Mutating a nanobody against a cytoplasmic protein from the PVC group

The target is a cytoplasmic protein from the PVC group, or possibly one domain of it: MSEENTLENIKIDGSNLWKEENFTDLQVGSIRKMTPIKLDGTEDEMRTATYSATTNIMTPNGALPISGEIEATNLEEAVENFSDAINAAVKKLQEDMIKMQQEQANKIVTPEELRGGKNDIII

The starting nanobody, numbered sequentially along the chain: QVQLQESGGGLVQPGGSLRLSCAASGSILSIFFLGWYRQPPGKQREWVATITNDGSTYYADSVKGRFAISRDNAKNTVYLQMNDLKPEDTAVYYCNAVMINSNSWGQGTQVTVSS

Computed backbone of the complex, before any changes:
Amino acid sequence: MSEENTLENIKIDGSNLWKEENFTDLQVGSIRKMTPIKLDGTEDEMRTATYSATTNIMTPNGALPISGEIEATNLEEAVENFSDAINAAVKKLQEDMIKMQQEQANKIVTPEELRGGKNDIII
Amino acid sequence: QVQLQESGGGLVQPGGSLRLSCAASGSILSIFFLGWYRQPPGKQREWVATITNDGSTYYADSVKGRFAISRDNAKNTVYLQMNDLKPEDTAVYYCNAVMINSNSWGQGTQVTVSS
């Protein structure tokens, strides 16, 4: 990769366009639909639309954004399967979250984790 | 938003046992993590134990093997069985619930381990 191509590599890829739509109930979370689009703005039927779920869970250490793919072919299915997608995403992160809590509870501070000394704050 | 209330704290001798309860104002089936935290005198609040909605349990190393967290979904209550208590377990114990877009803390219950 040349240095001159680095400047020109900041290009949007017209062959990989997606229309992004966001649907929210203003309470539980959002469903993001990604529809593949041809450069002329019409749907690209050679590629498949996708749905993803997004929300936050509120931990004692702050908000943790959660997202996961929804198994769906339309918005009605995406609404039906939203909870399954979020539960699967939380389960996937569960062990990592608990490991972080265990490290804080043990009060062991490693040099590479620490910048600036006493980060014993839960904020 | 769920409200949490702890009970079961008190004064106990070293080696003794206590069971803490945390009653929720609503169903705990939709709560991702239910946990116990404690704040020893003059120290920061620290994590003790967590139970997940699938029933998995996790403990801080300092209490592993001595404490047991459990839940009763029908009573919307989480418990902390504390055995072989030590003076360093003296603290205010708090219950916490992690939910979508919110979390809740109880008001705390005092546990004092002293001879």

All structures and outcomes here are computed predictions, not measurements.

1. Predicted binding by the variant with phenylalanine 33 to isoleucine and aspartate 54 to glutamine falls far behind the starting design, our baseline. In that baseline, Phe33 of CDR1 rests against the target's helical Gln94 and Met97, and Asp54 of CDR2 forms a salt bridge with its Lys91. The variant cannot be placed reliably, and losing either the ring or the charge could be responsible.

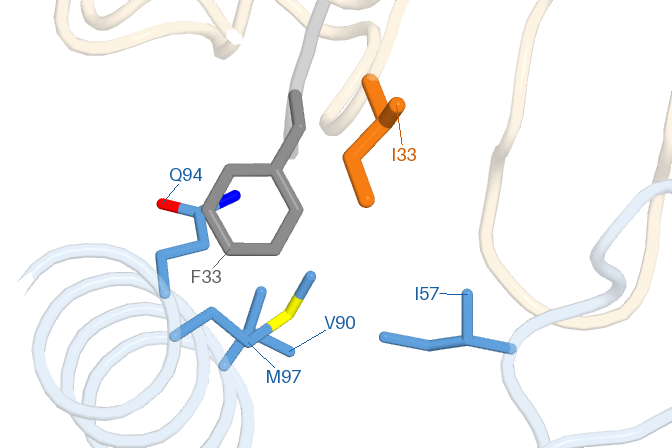
Phenylalanine 33 to isoleucine near target Ile57, Val90, Gln94 and Met97, with the old side chain gray, the new one orange and target residues blue. Only one of the repeated predictions is pictured each time, with dashes for its possible hydrogen bonds; the text follows the consensus of the predictions, so the two can differ.

2. The model suggests that aspartate 54 to serine leaves affinity much lower than before. Again no dependable pose emerges, this time from a single mutation. Serine is short and neutral, so I infer that the charge pairing with target Lys91 helps anchor the nanobody.

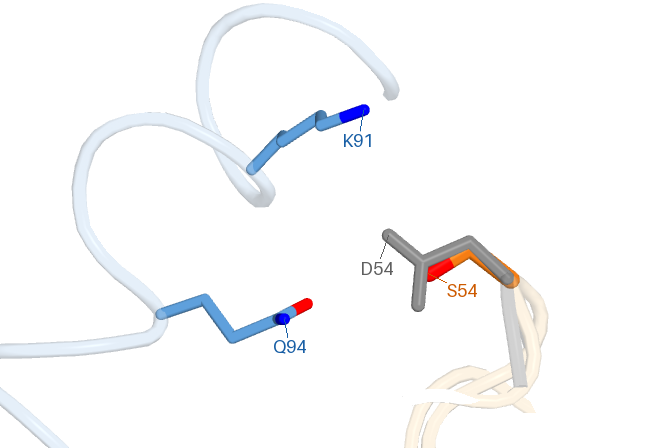
Aspartate 54 to serine, overlaid on the baseline pose, with target Lys91 and Gln94.

3. With aspartate 54 to asparagine and asparagine 96 to glycine, the binder is expected to bind far worse. Its placement is uncertain too. Asparagine keeps the shape of aspartate without the charge, which fits a need for the salt bridge to target Lys91. Asn96 of CDR3 only grazes target Pro60 in the baseline, but glycine could loosen the loop and share the blame.

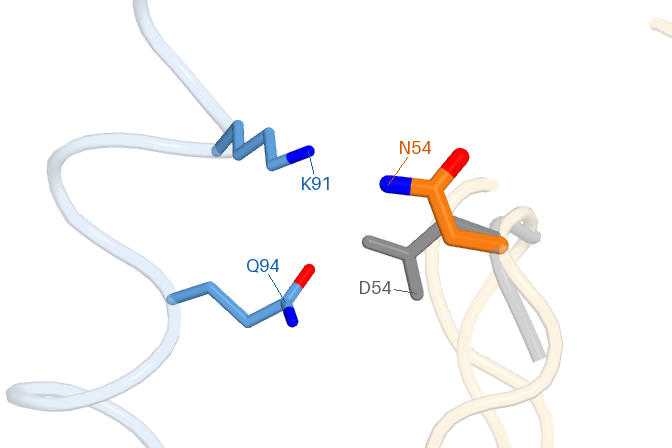
Aspartate 54 to asparagine, superposed on the baseline pose, beside target Lys91 and Gln94.

4. Modelled binding by the variant with phenylalanine 32 to tyrosine and asparagine 103 to glutamine surpasses the baseline. In CDR1, Tyr32 still lies against target Ile57, Asn87 and Val90, giving up Ile86 but adding a hydrogen bond to Asn87. Tyrosine suits such a greasy patch with a polar edge. In CDR3, Gln103 keeps the hydrogen bond to the target's Thr59 backbone, loses the one to Met58 and packs against both residues. Binder Asn96 and Val98 also gain packing on target Pro60 and Met58, respectively. The credit cannot be divided, and both mutations enter the baseline.

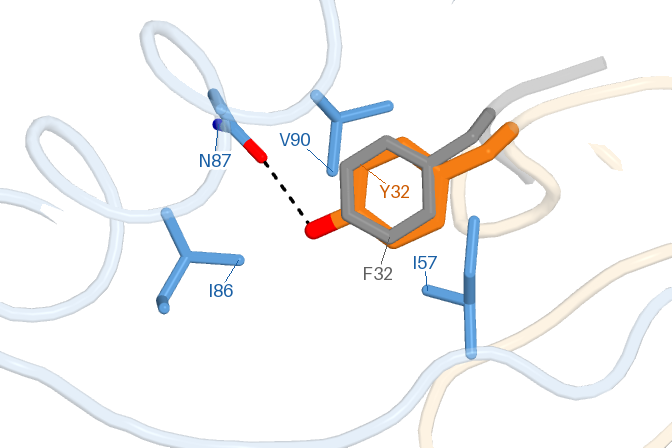
Phenylalanine 32 to tyrosine among target Ile57, Ile86, Asn87 and Val90.

5. The model suggests that tyrosine 32 to valine lowers affinity. Valine still touches target Ile57 and Val90, but neither reaches Asn87 nor offers a hydrogen bond. The pose shifts, with binder Phe33 leaving target Val90 and binder Ile100 leaving target Val28. A small hydrophobic residue seems to cover too little of this patch.

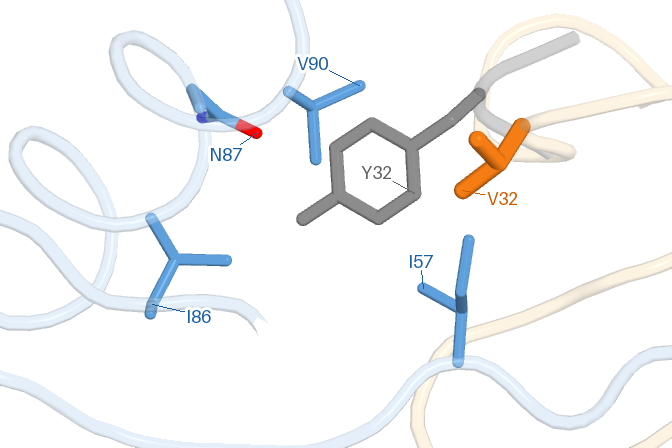
Tyrosine 32 to valine, shown with target Ile57, Ile86, Asn87 and Val90.

6. As for tyrosine 58 to leucine, the binder is predicted to bind better. Where this CDR2 tyrosine packs only against target Ile98, leucine meets Met97, Ile98 and Gln101, perhaps because it nests more easily against the helix. The binder repositions: its Tyr32 backbone and Asn53 gain hydrogen bonds to target Gln94, and its Phe33 reaches target Leu93. In exchange, its Trp47 and Ile100 lose packing on target Gln101 and Val28, respectively. Leu58 joins the baseline.

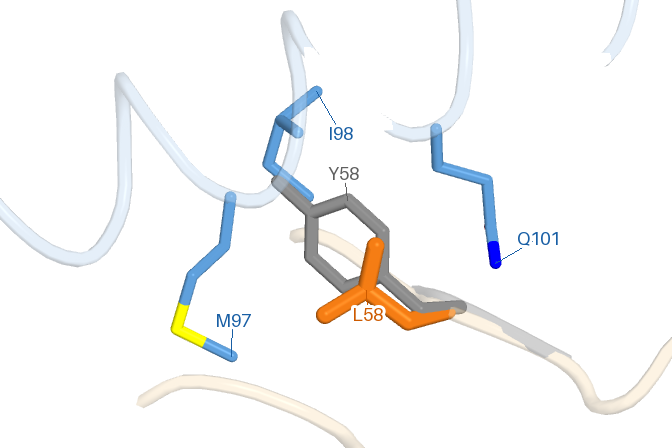
Tyrosine 58 to leucine, with the old binder laid onto the new pose, beside target Met97, Ile98 and Gln101.

7. Computed binding by the serine 56 to threonine variant trails the baseline by a wide margin. Both side chains sit in CDR2 against target Ile98, and they differ by just a methyl group. The contacts do not explain so large a drop.

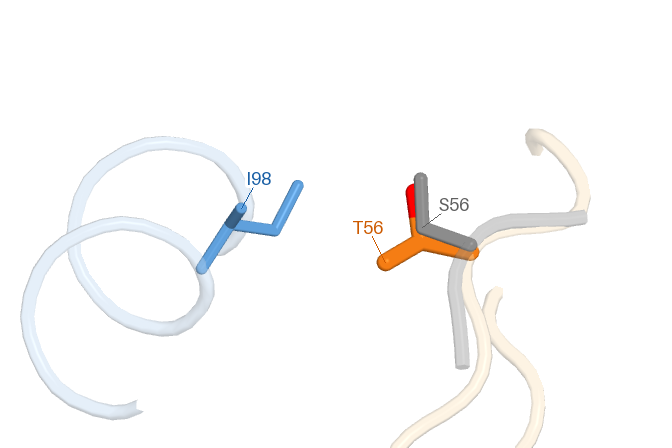
Serine 56 to threonine next to target Ile98.

8. The model suggests that threonine 52 to lysine with isoleucine 100 to leucine leaves affinity far lower. No convincing arrangement is found for the complex. In the baseline, Thr52 of CDR2 packs against target Gln94, while Ile100 of CDR3 only brushes target Val28, Thr55, Asn56, Ile57 and Ile86. A long, positive lysine might crowd Gln94 or disturb the nearby salt bridge, but the two mutations are not separated.

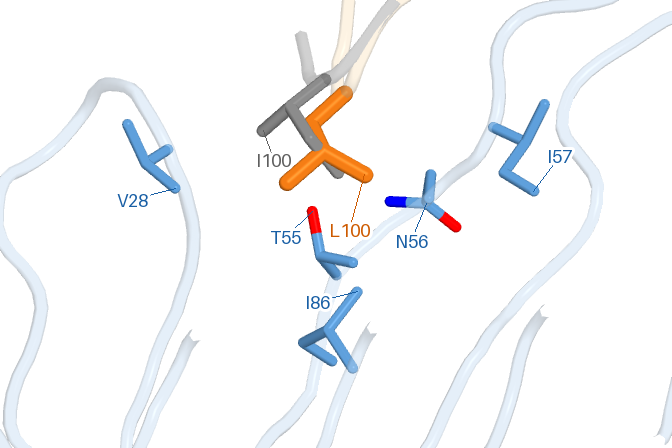
Isoleucine 100 to leucine near target Val28, Thr55, Asn56, Ile57 and Ile86.

9. As for serine 56 to isoleucine, the binder is expected to bind worse. The contact with target Ile98 persists, but the binder's Tyr32 backbone loses its hydrogen bond to target Gln94. Pairing two isoleucines looks attractive chemically, yet here the extra bulk may unsettle the neighboring contacts.

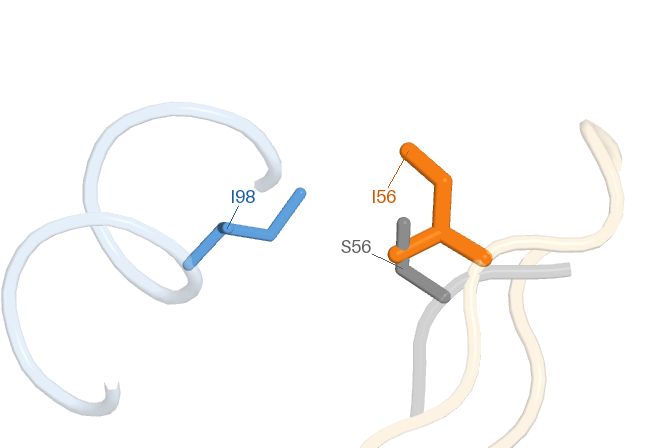
Serine 56 to isoleucine beside target Ile98.

10. Predicted binding by the serine 56 to proline variant resembles that of the baseline. Proline touches target Ile98 as serine does, so the hydroxyl appears dispensable and a compact ring acceptable. With no clear gain, Ser56 stays.

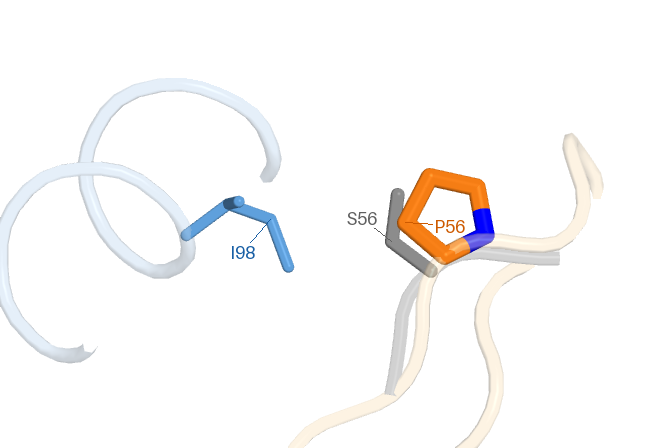
Serine 56 to proline, drawn with target Ile98.

11. The model suggests that threonine 57 to leucine with leucine 58 to phenylalanine reduces affinity sharply. Binder position 57 stays peripheral, skimming target Gln101 and no longer Ile98. Phe58 keeps the leucine's partners and adds target Ile121, but the binder's Tyr32 and Tyr59 lose their backbone hydrogen bonds to target Gln94 and Gln101, respectively. An aromatic ring at 58 may seat the binder less well, as tyrosine seems to, though Leu57 could also contribute.

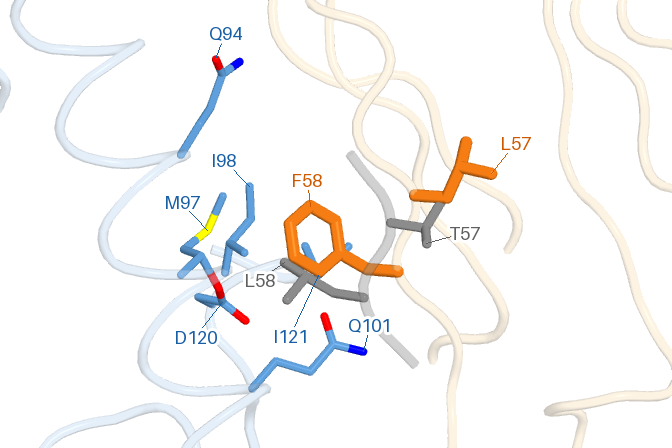
Leucine 58 to phenylalanine and threonine 57 to leucine, with target Gln94, Met97, Ile98, Gln101, Asp120 and Ile121.

12. With threonine 52 to aspartate, the binder is modelled as binding worse. Aspartate still lies against target Gln94, but binder Phe33 loses target Leu93. A charge may be costly to bury here, a reading that also fits the lysine in design 8.

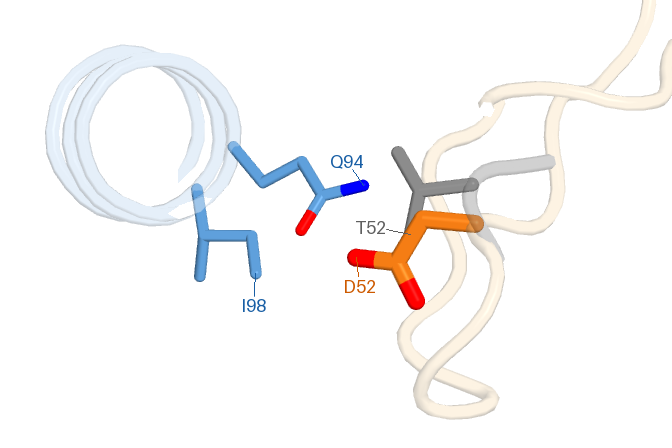
Threonine 52 to aspartate near target Gln94 and Ile98.

13. Computed binding by the tyrosine 32 to tryptophan variant trails the baseline. Tryptophan retains the packing on target Ile57 and Val90 and the hydrogen bonds to Asn87 and Gln94. It even adds target Ile86, while binder Trp47 picks up target Ile108. These contacts do not account for the decline, although the larger ring may fit less comfortably.

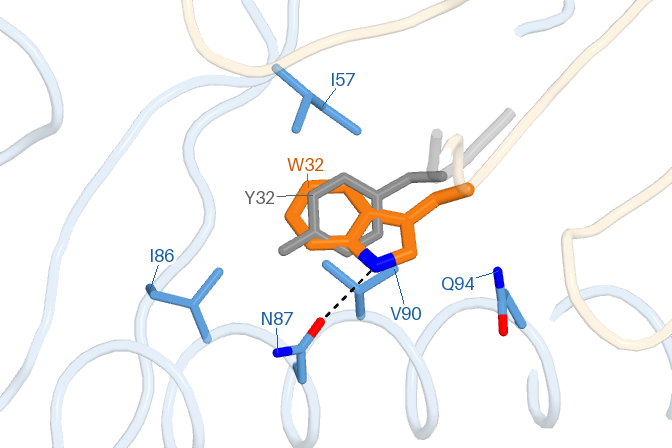
Tyrosine 32 to tryptophan among target Ile57, Ile86, Asn87, Val90 and Gln94.

14. The model suggests that tyrosine 32 to phenylalanine with asparagine 53 to threonine leaves affinity much lower. Phe32 keeps its packing and its backbone bond to target Gln94, but has no hydroxyl for target Asn87. In CDR2, Thr53 hardly reaches Gln94, to which asparagine is hydrogen bonded. Each mutation removes a polar link to the helix, and both may matter.

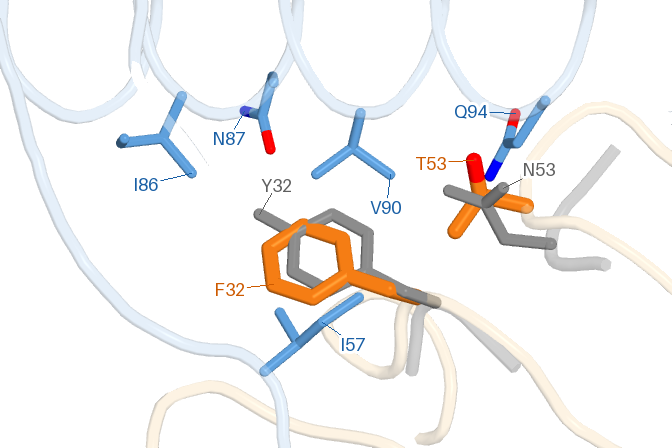
Tyrosine 32 to phenylalanine and asparagine 53 to threonine, with target Ile57, Ile86, Asn87, Val90 and Gln94.

15. As for serine 56 to leucine with isoleucine 100 to asparagine, the binder is predicted to bind worse. Leu56 still meets target Ile98, and Asn100 remains marginal, losing its light touch on target Val28 and Thr55. Binder Thr50 and Gln103 gain target Ile123 and Pro60, respectively. However, binder Phe33 and Val98 both leave target Ile57, and Phe33 also leaves Leu93. This thinner hydrophobic packing may explain the result, whichever mutation causes it.

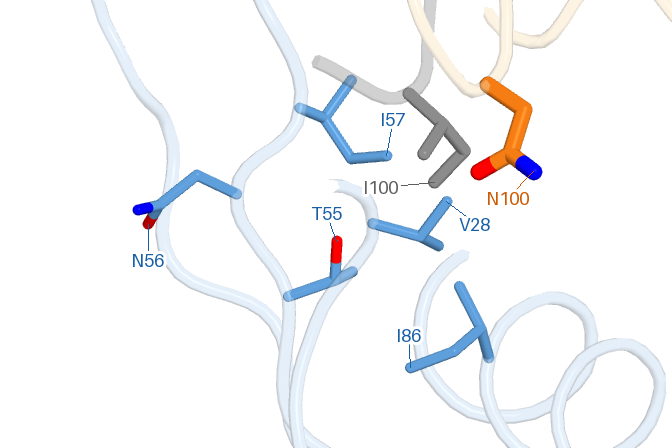
Isoleucine 100 to asparagine beside target Val28, Thr55, Asn56, Ile57 and Ile86.

16. Modelled binding by the variant with tyrosine 32 to phenylalanine and isoleucine 100 to arginine falls far short of the baseline. There is no trustworthy pose to inspect. Phenylalanine removes the hydroxyl that bonds to target Asn87, and arginine brings a bulky charge toward target Val28, Ile57 and Ile86, so either could be at fault.

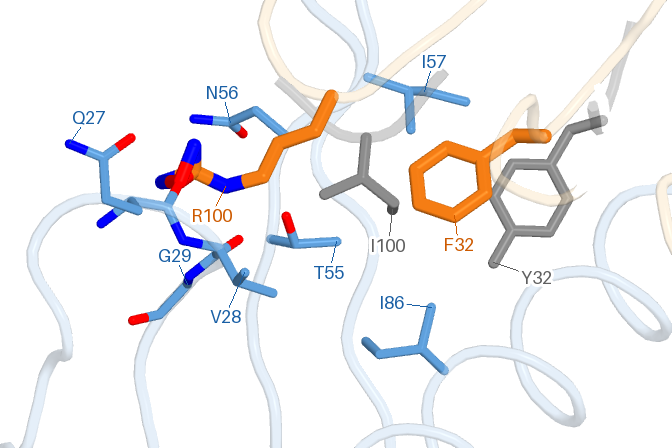
Tyrosine 32 to phenylalanine and isoleucine 100 to arginine, with target Gln27, Val28, Gly29, Thr55, Asn56, Ile57 and Ile86.

17. The model suggests that leucine 58 to valine lowers affinity greatly. Valine keeps target Met97 and Gln101 but loses Ile98. Being one carbon shorter, it probably cannot span the same stretch of helix, so hydrophobicity alone seems insufficient.

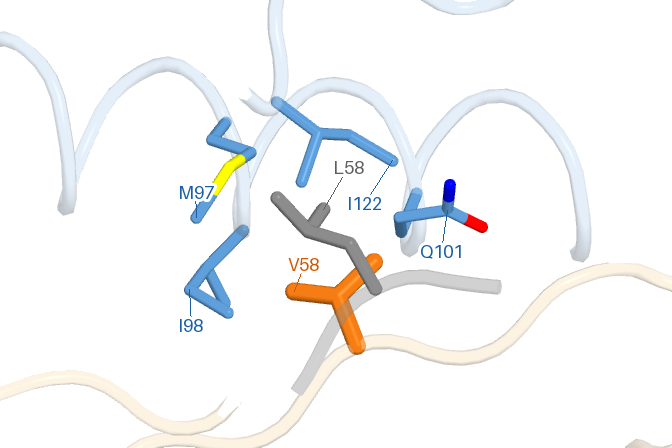
Leucine 58 to valine near target Met97, Ile98, Gln101 and Ile122.

18. With phenylalanine 33 to lysine and leucine 58 to serine, the binder is expected to bind far worse. The model cannot settle on a pose. In the baseline, Phe33 lies among target Ile57, Val90, Leu93, Gln94 and Met97, and Leu58 covers the adjoining helix surface. A charged residue and a small polar one are presumably poor partners for this largely hydrophobic face, though their effects cannot be told apart.

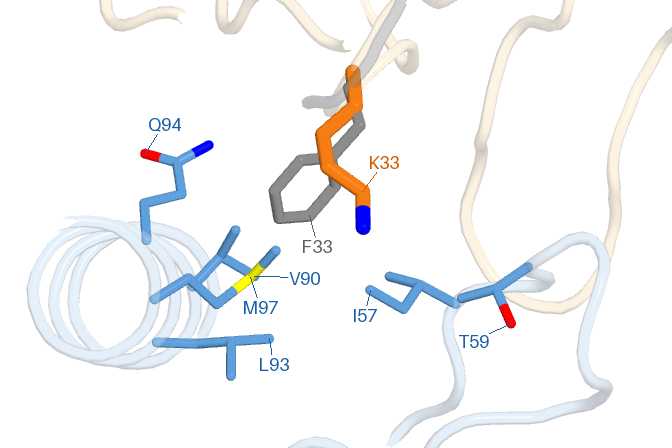
Phenylalanine 33 to lysine, overlaid on the baseline pose, with target Ile57, Thr59, Val90, Leu93, Gln94 and Met97.

19. Predicted binding by the asparagine 53 to alanine variant trails the baseline. Alanine has no amide to bond with target Gln94 and makes only a glancing contact. This single mutation supports a role for that hydrogen bond, which is also lost in design 14.

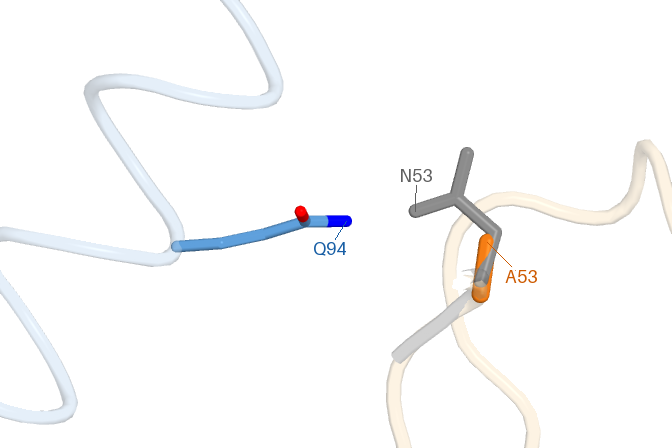
Asparagine 53 to alanine next to target Gln94.

The best design overall is design 6, which differs from the start by Tyr32, Leu58 and Gln103. It is predicted to bind better than the starting nanobody, with moderate confidence in the modelled interface.

Its sequence is: QVQLQESGGGLVQPGGSLRLSCAASGSILSIYFLGWYRQPPGKQREWVATITNDGSTLYADSVKGRFAISRDNAKNTVYLQMNDLKPEDTAVYYCNAVMINSQSWGQGTQVTVSS

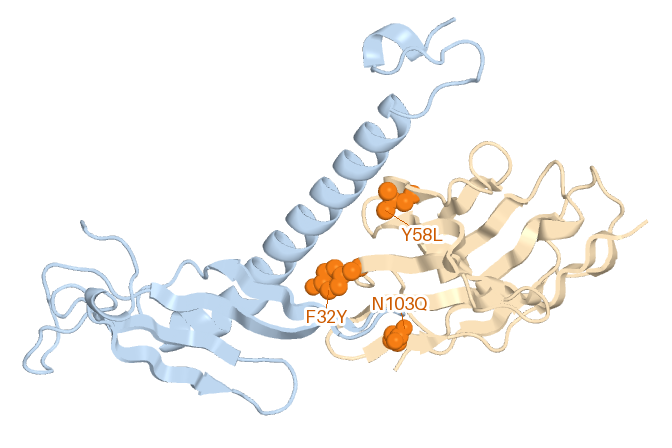
The whole final complex, with the target pale blue, the binder pale orange and the side chains that differ from the start as orange spheres.

For this target, the predictions favor closely fitted hydrophobic packing with a few polar anchors. Binder position 32 does best as tyrosine, covering target Ile57 and Val90 while bonding to Asn87. Position 58 favors leucine across target Met97, Ile98 and Gln101. Phe33 fills the space between them and looks worth keeping, although it is only ever replaced alongside another mutation. In CDR2, the predictions favor aspartate at 54 for target Lys91, asparagine at 53 and uncharged threonine at 52 for target Gln94, and serine or proline at 56 beside target Ile98.

On the other side, CDR3 follows the target's strand. Binder Met99 and Asn101 pair backbone to backbone with target Met58 and Asn56, binder Val98 and Gln103 pack around target Met58, and framework Tyr37 and Trp105 meet target Pro60. These contacts persist from the start or from design 4, but none is tested alone.

The predictions argue against removing the charge at binder position 54, adding charge at 52, dropping the amide at 53, placing threonine or isoleucine at 56, and going either much smaller or larger at 32 or 58. Extra contacts are no guarantee of a predicted gain, particularly when they cost hydrogen bonds to the target's helix.